The starting design is an antibody Fv that sits against a largely helical patch of an ASCH domain-containing protein from Flavobacteriales.

Target sequence: MKVLELTLNKKWFGLIEKGIKTEEYREVKRYWIVRLLSNLEYLTDLEGVKNIGARFKHFDLIRFTNGYSKSSRQITMEFQNILIGQGLPEWGAVEGQEYFVIKIGREVGRQNC

Starting heavy and light chains: VH: EVQLVQSGAEVKKPGASVKVSCKASGYTFTSFDIYWVRQAPGQGLEWIGEIDSKDGETNFNEKFKSRATLTVDTSTSTAYLELSSLRSEDTAVYYCARLLGGIYWGQGTLVTVSS VL: DIQMTQSPSSLSASVGDRVTITCKASQNIQDILAWFQQKPGKAPKGLIYSADELKSGVPSRFSGSGSGTDFTLTISSLQPEDFATYYCQQQDEVPYTFGQGTKVEIK

Predicted complex (target, then binder):
């Protein structure tokens, strides 16, 4: 079981918890590139991520955490896929900006909720 | 072909500063971060910091943060490391590198700090 | 800071031997670890990304494995040109620390 760990503030965590927000956004920068992509040798630039042999890593689950303590609320979801594109401003994306768009499946569990 | 070409060797006295350049060619400079690593004679590799070549944002090893400055000049596709308040233990080969989308290292720049 | 501990610090082996070098992280770094080879007087050379992804042009006798805290670089049949020092580097959390290196000598 490979789990993608994502930390969220209360607003976005709440929308995921309610089943309203069905995708999450991360900036296309080194921190996330090394966490989300395999075949890093073939990455040439942001446009190249869309068009070359670089591949997204496989995940089974996404665990969202609201905060940084052992008692922080957590919700675990099925991982669907990742793509590169624009997000929805109503869910925190900056209009016109490209993101790693992480698609969220069904809820599979909760902790500390 | 991707190349990172560094400036020549330097000899400095304690307390001085040094500025090492790293000129990139063969790729779009603003698409990848530049990393700085050093290696003292007979020692291992030590990460100094990184700079985003597009917006100039940096992250540092805290050991160097007070004395190191990383900059880029996108018009010349060149990254710079400046290290101030040099000590004899700063004697090392300094490397620039691109470690994403391939692995490319500069040839290294020997900085010798001696009285 | 994440400490990276390599074992052994040095080793001697014969051509054709299987060589194993380990790298242990002081905390979970997932698979975000690279391996480098360095020969005297030269810049390091990349071998492996993401714990187990062999860089293009690197001979297939090199392989990497591990995740979490325990990682291994294996040379399945040591060749004379593999005489070098090998380093792991975690790339998960700033500062991106290296192991202390493992010197491989040919008997």
């Amino acid at each position: 079981m490979k789990v993608l760990e994502l930390t969220l503030n209360k607003k976005w965590f709440g929308l995921i918890e309610k089943g309203i927000k069905t995708e999450e956004y991360r900036e296309v920068k080194r921190y996330w590139i090394v966490r989300l992509l395999s075949n890093l040798e073939y990455l040439t630039d942001l446009e190249g991520v869309k068009n070359i042999g670089a591949r997204f890593k496989h995940f089974d689950l996404i665990r969202f955490t609201n905060g940084y303590s052992k008692s922080s609320r957590q919700i675990t979801m099925e991982f669907q896929n990742i793509l590169i594109g624009q997000g929805l401003p109503e869910w925190g994306a900056v209009e016109g900006q490209e993101y790693f768009v992480i698609k969220i499946g069904r809820e599979v569990g909760r902790q500390n909720c | 072909e991707v190349q990172l070409v560094q400036s020549g060797a330097e000899v400095k006295k304690p307390g001085a500063s040094v500025k090492v350049s790293c000129k990139a060619s063969g790729y779009t400079f603003t698409s990848f971060d530049i990393y700085w690593v050093r290696q003292a004679p007979g020692q291992g590799l030590e990460w100094i910091g990184e700079i985003d070549s597009k917006d100039g944002e940096t992250n540092f090893n805290e050991k160097f943060k007070s004395r190191a400055t990383l900059t880029v000049d996108t018009s010349t596709s060149t990254a710079y490391l400046e290290l101030s308040s040099l000590r004899s233990e700063d004697t090392a080969v300094y490397y620039c590198a691109r470690l994403l989308g391939g692995i490319y290292w500069g040839q290294g720049t020997l900085v010798t700090v001696s009285s | 800071d994440i400490q990276m501990t390599q074992s052994p610090s040095s080793l001697s082996a014969s051509v054709g031997d299987r060589v194993t070098i380990t790298c242990k992280a002081s905390q979970n770094i997932q698979d975000i670890l690279a391996w480098f080879q360095q020969k005297p007087g030269k810049a390091p050379k990349g071998l492996i990304y993401s714990a187990d992804e062999l860089k293009s042009g690197v001979p297939s006798r090199f392989s990497g494995s591990g995740s979490g805290t325990d990682f291994t670089l294996t040379i399945s049949s040591l060749q004379p040109e593999d005489f070098a020092t090998y380093y792991c580097q975690q790339q998960d959390e700033v500062p991106y620390t290296f192991g202390q290196g493992t010197k491989v000598e040919i008997k």

Numbering runs sequentially along each chain. All structures and changes in binding here come from computation, not experiment.

Target R30 is hydrogen-bonded by heavy-chain Y35, light-chain Y96 and the backbone of light-chain Q91. Heavy-chain F32 rests on target L43, T44 and D45, and light-chain I32 on V34 and R35. Acidic binder residues pair with target K29, R35 and K57. This design is the first baseline, and only substitutions that improve on the baseline are carried forward.

What do light-chain D to P at position 31 and S to A at position 56 do? Predicted binding is weaker. In CDR-L1, proline cannot keep the salt bridge to target K57. In CDR-L2, alanine packs against target E41, but the backbone hydrogen bond to it disappears.

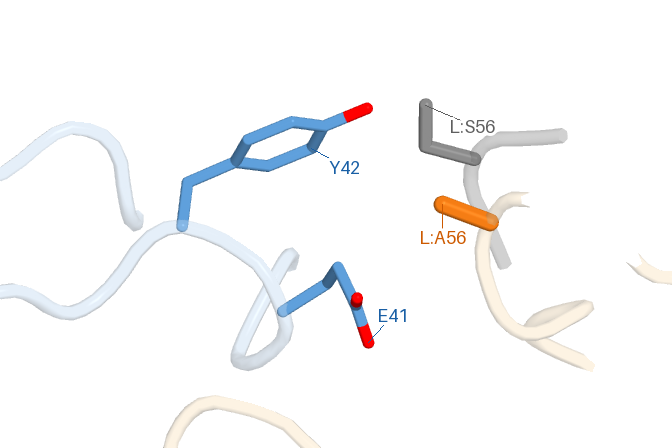
Light-chain S to A at position 56 beside target E41 and Y42, with the old side chain gray, the new one orange and target residues blue. These views use one predicted model apiece and draw its polar contacts as dashes; some don't hold up in repeat predictions, and the text doesn't count them.

How about heavy-chain G to L at position 101 with light-chain I to K at position 32? Predicted affinity is far lower, and the complex has no reliable pose. G101, in CDR-H3, had a backbone hydrogen bond to target L40. Lysine in CDR-L1 may be a poor neighbor for hydrophobic V34 and positive R35 on the target.

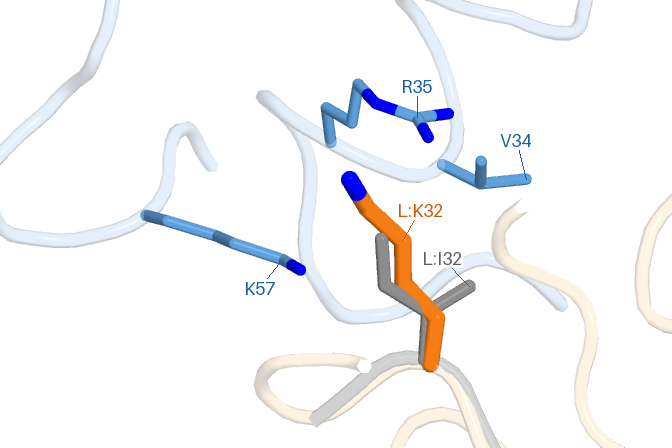
Light-chain I to K at position 32, laid onto the earlier pose, with target V34, R35 and K57.

What follows from heavy-chain E to R at position 57 and light-chain D to Q at position 92? Computed binding goes down. In CDR-H2, a salt bridge to target K29 becomes a meeting of like charges. In CDR-L3, glutamine still hydrogen-bonds to target R35 but offers no opposite charge.

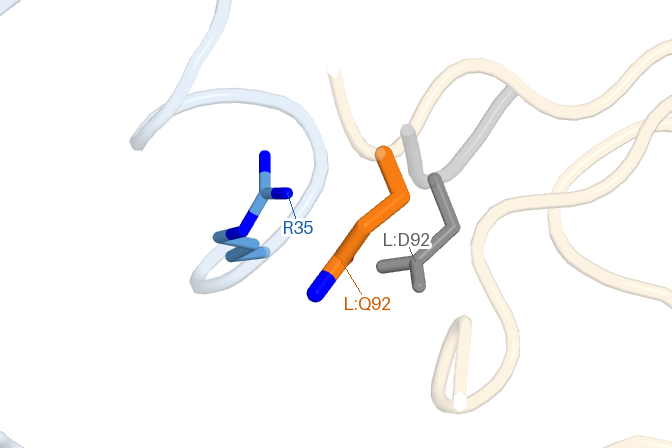
Light-chain D to Q at position 92, with target R35.

And heavy-chain E to D at position 57 with light-chain I to R at position 32? This is expected to be a much weaker binder, with no dependable pose. Aspartate keeps the charge that paired with target K29, though with less reach, so suspicion falls more on another positive side chain beside target R35.

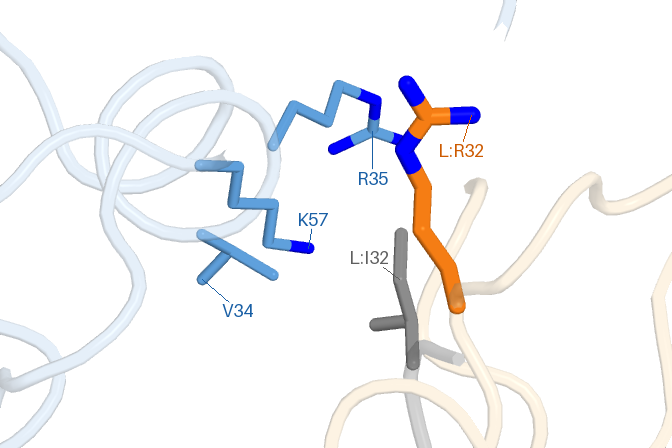
Light-chain I to R at position 32 near target V34, R35 and K57.

What happens with heavy-chain F to L at position 32 and L to V at position 100? The pair is predicted to be harmless, but no improvement. Leucine in CDR-H1 only grazes target L43 and T44, and valine in CDR-H3 loosens the packing on R30 and I33. New contacts, including a salt bridge from heavy-chain E50 to target R30, may compensate.

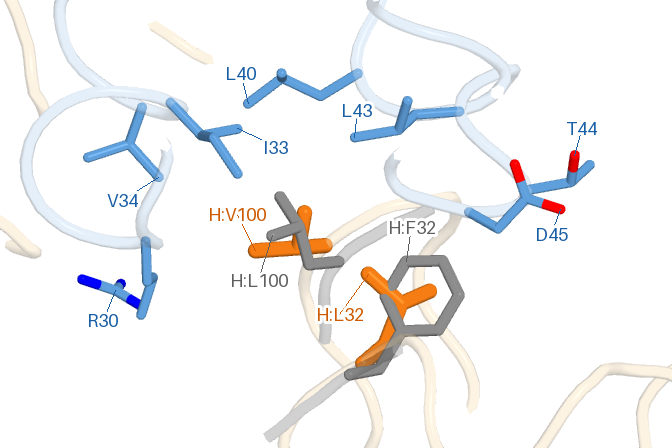
Heavy-chain F to L at position 32 and L to V at position 100, with target R30, I33, L43 and T44.

How do heavy-chain L to W at position 100 and light-chain Q to W at position 91 fare? Predicted affinity is lower. W100 extends its packing to target V34 and L40, and W91, in CDR-L3, keeps the backbone hydrogen bond to R30. These contacts do not explain the decline.

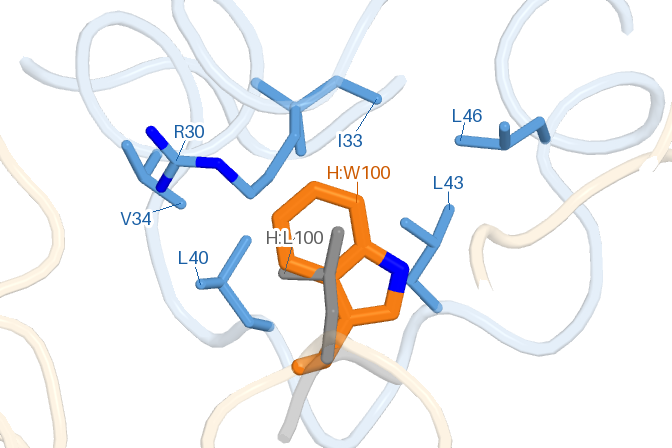
Heavy-chain L to W at position 100 among target R30, I33, V34 and L40.

What about heavy-chain L to P at position 100 and light-chain Q to G at position 91? The combination is predicted to be harmful, and its pose is uncertain. Both original residues touched target R30. Proline restricts a backbone and glycine loosens one, so either could reshape its loop.

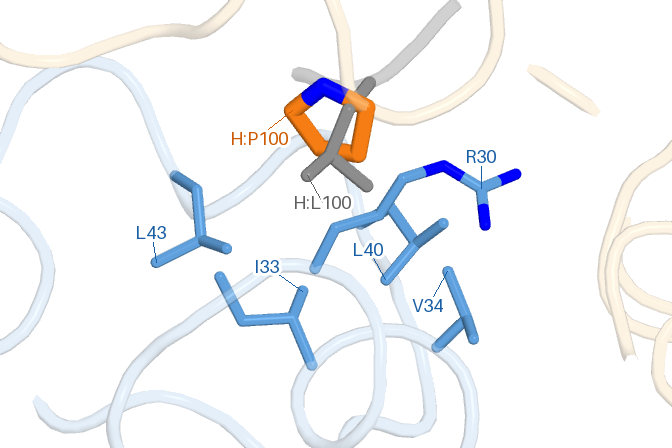
Heavy-chain L to P at position 100 near target R30, I33 and V34.

What comes of heavy-chain D to Y at position 33 and light-chain E to L at position 53? Computed binding goes down. Tyrosine in CDR-H1 packs on target R30 and T44, where aspartate hardly reached R30. In CDR-L2, however, leucine still rests on target S38 but cannot hydrogen-bond to the backbone of N39, a plausible cost.

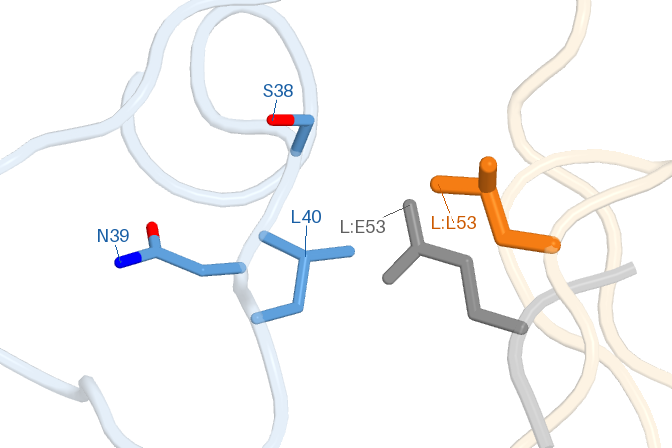
Light-chain E to L at position 53 beside target S38, N39 and L40.

What is the effect of light-chain Q to Y at position 30 and D to G at position 92? Predicted binding is stronger, and this becomes the baseline. Glutamine in CDR-L1 only brushed target R35, whereas the broad tyrosine ring packs on E5. Glycine keeps the backbone hydrogen bond to R35, and light-chain E93 takes over the salt bridge. Heavy-chain K54 also pairs with target E47. Neither substitution can be credited alone.

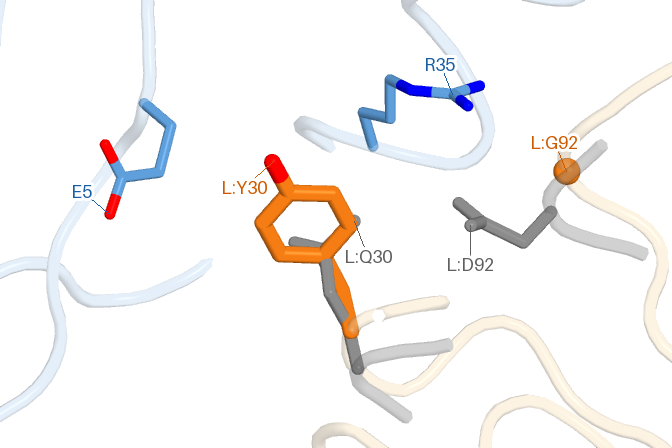
Light-chain Q to Y at position 30 and D to G at position 92, with target E5 and R35.

Where do heavy-chain G to A at position 101 and light-chain Y to T at position 96 lead? The result is expected to be a weaker binder. The backbone hydrogen bond from position 101 to target L40 is lost. In CDR-L3, threonine seems too short to replace tyrosine's packing and hydrogen bond on target R30.

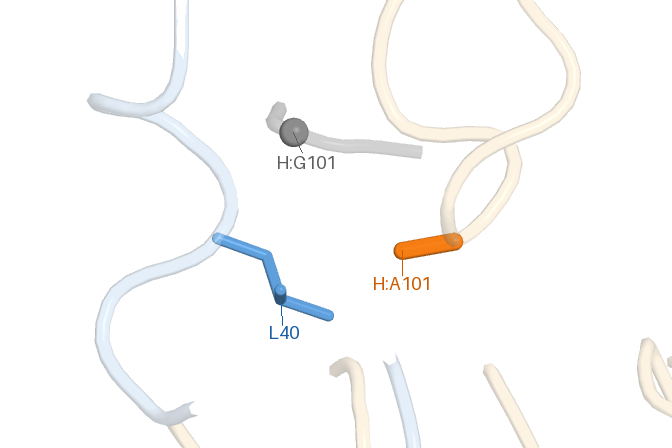
Heavy-chain G to A at position 101 near target L40, with the old binder laid onto the new pose.

How about light-chain S to L at position 56 and G to A at position 92? Predicted affinity drops. Leucine preserves the backbone hydrogen bond to target E41, but alanine loses the one to R35 and just skims Y31. Heavy-chain G101 also lets go of target L40, suggesting a shift in seating.

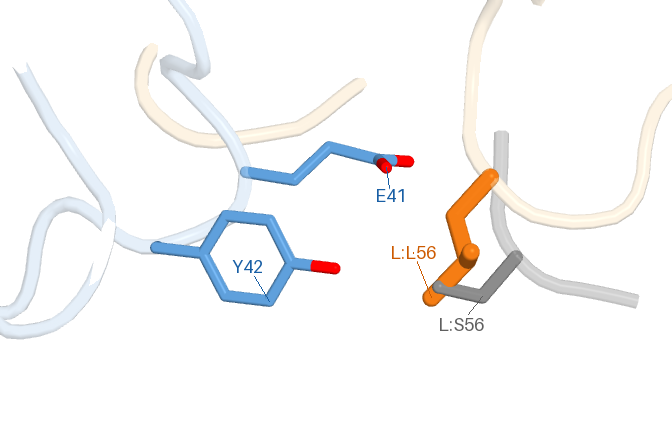
Light-chain S to L at position 56 beside target E41 and Y42.

What do light-chain Y to E at position 30 and Y to R at position 96 bring? Computed binding falls sharply. Glutamate trades packing on target E5 for a salt bridge to R35. Arginine replaces a hydrogen-bonding partner of target R30 with a like charge, the likelier source of trouble.

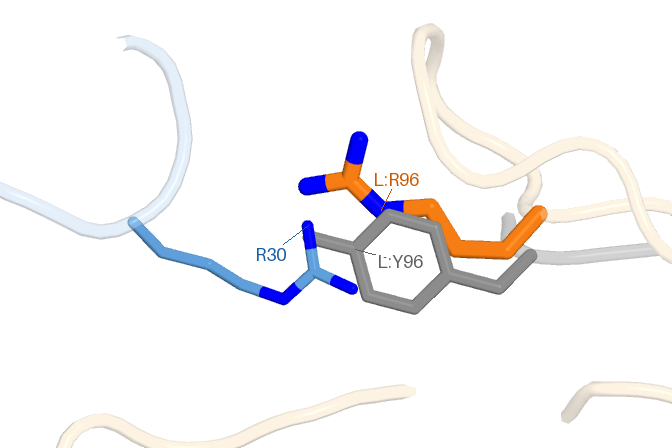
Light-chain Y to R at position 96, with target R30.

And heavy-chain F to I at position 32 with D to E at position 33? Predicted binding is about the same, so the baseline stands. Isoleucine only skims target L43, T44 and L46, where phenylalanine packed, and position 33 stays marginal to R30. Contacts lost at target R35 and E47 may be offset by new ones, including light-chain Y49 bonding to the target's L40 backbone.

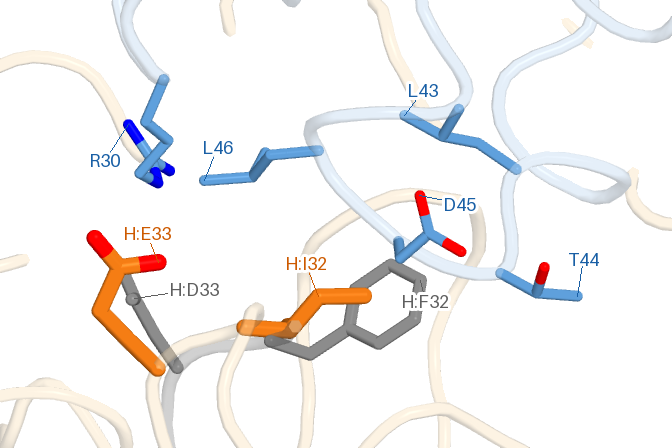
Heavy-chain F to I at position 32 and D to E at position 33, with target R30, L43, T44 and L46.

What happens with light-chain I to A at position 32 and Y to F at position 96? The pair is predicted to be very harmful, and no trustworthy pose emerges. Alanine offers little to pack against target V34 and R35, while phenylalanine lacks the hydroxyl that bonded to R30. Either loss could matter.

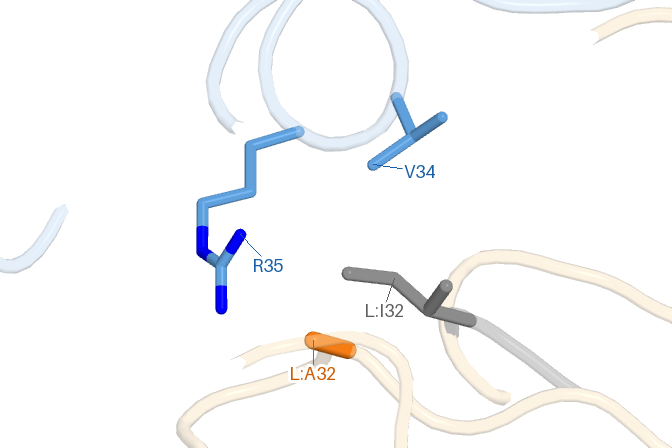
Light-chain I to A at position 32 near target V34 and R35.

How do heavy-chain F to I at position 32 and K to Y at position 54 fare? Predicted affinity is much lower. Isoleucine packs only on target T44, and tyrosine in CDR-H2 gives up the salt bridge to E47 without finding a steady partner. The earlier isoleucine variant tolerated losing that bridge, so tyrosine is suspect, but the contacts leave the size of the drop unexplained.

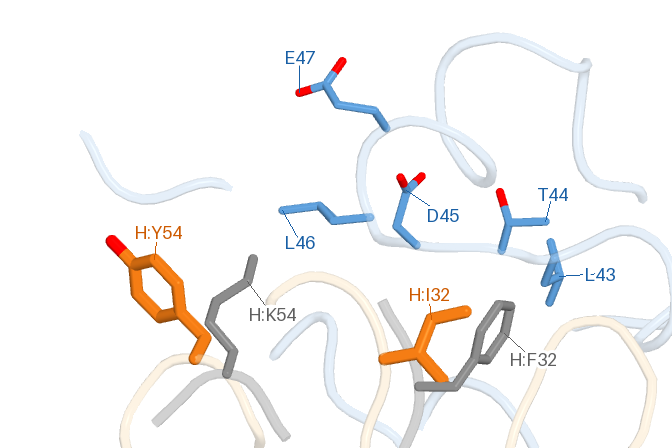
Heavy-chain F to I at position 32 and K to Y at position 54, with target L43, T44, L46 and E47.

What about heavy-chain L to D at position 99 and G to I at position 101? Computed binding goes up, and this is the new baseline. In CDR-H3, a leucine with no steady contact becomes an aspartate salt-bridged to target R30. Isoleucine exchanges glycine's backbone hydrogen bond for packing on target L40 and E41. Together they appear to outweigh losses elsewhere, including heavy-chain Y35's bond to R30 and the E47 bridge.

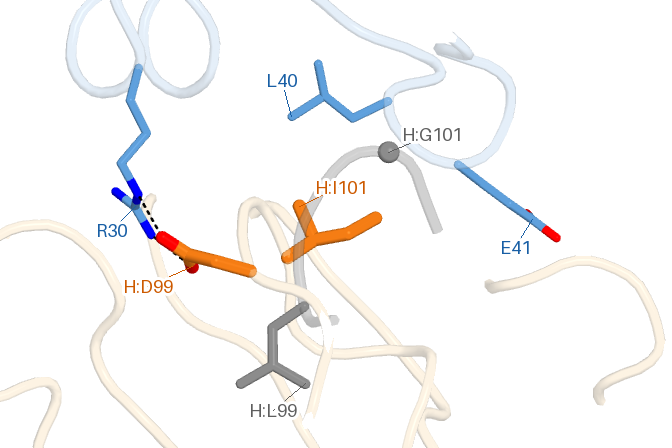
Heavy-chain L to D at position 99 and G to I at position 101, with target R30, L40 and E41 and the old binder laid onto the new pose.

What follows from heavy-chain F to L at position 32 and I to S at position 101? Predicted binding is weaker. Leucine packs on target T44 and L46 instead of L43, T44 and D45, while small, polar serine scarcely reaches L40 and E41. Since leucine was tolerated earlier, the serine probably costs more.

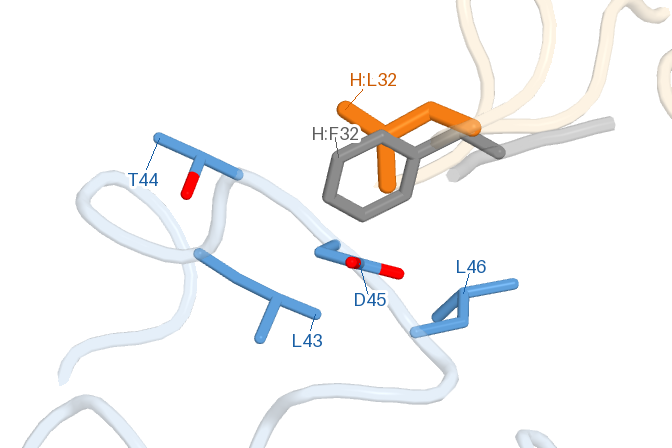
Heavy-chain F to L at position 32 beside target L43, T44, D45 and L46.

What do heavy-chain D to G at position 99 and I to G at position 101 do? This is expected to be a far weaker binder. Both the salt bridge to target R30 and the packing on L40 and E41 vanish, and the glycines may also leave CDR-H3 too flexible.

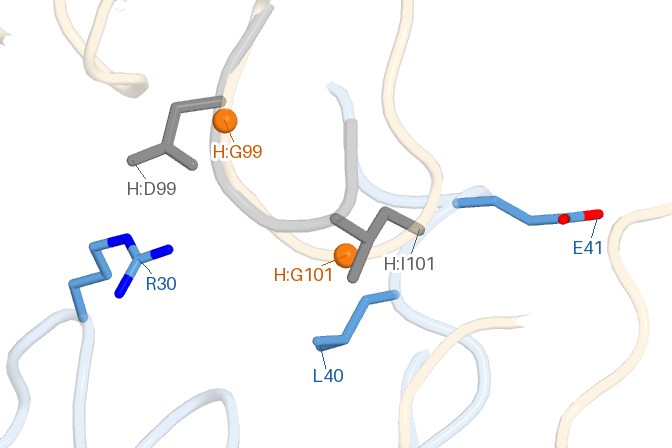
Heavy-chain D to G at position 99 and I to G at position 101, with target R30, L40 and E41.

The best design carries light-chain Y30 and G92 with heavy-chain D99 and I101. Its predicted binding is far stronger than the starting design's, and its interface is modelled with confidence.

Final sequences: VH: EVQLVQSGAEVKKPGASVKVSCKASGYTFTSFDIYWVRQAPGQGLEWIGEIDSKDGETNFNEKFKSRATLTVDTSTSTAYLELSSLRSEDTAVYYCARDLIGIYWGQGTLVTVSS VL: DIQMTQSPSSLSASVGDRVTITCKASQNIYDILAWFQQKPGKAPKGLIYSADELKSGVPSRFSGSGSGTDFTLTISSLQPEDFATYYCQQQGEVPYTFGQGTKVEIK

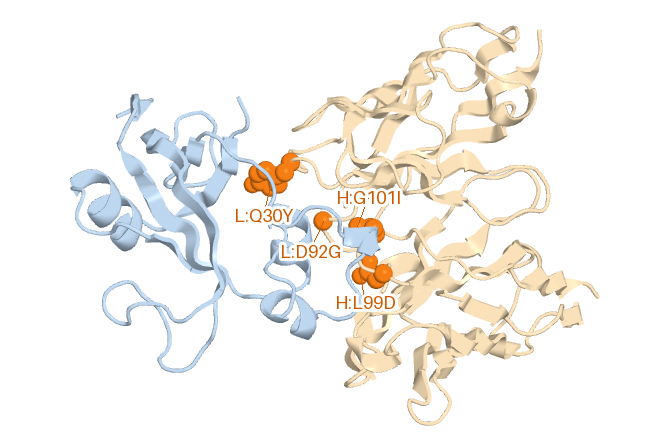
The whole final complex, target pale blue and binder pale orange, with side chains that differ from the start as orange spheres.

Every trial pairs two substitutions, so lessons about single positions are inferences. The predictions favor surrounding target R30 with an acid at heavy-chain 99, a moderately sized hydrophobic residue at heavy-chain 100 and tyrosine at light-chain 96. They favor isoleucine at heavy-chain 101 against target L40 and E41, isoleucine at light-chain 32 against V34 and R35, and tyrosine at light-chain 30 reaching E5, alongside glycine at light-chain 92.

Around that core, they favor keeping light-chain D31 for target K57, E53 for the N39 backbone, and Y49 and S56 for E41. Heavy-chain 32 appears to accept several hydrophobic side chains. The things to avoid are positive charges facing target K29, R30 or R35, and trimming the side chains that hold R30, V34 and L40 down to alanine, serine or glycine.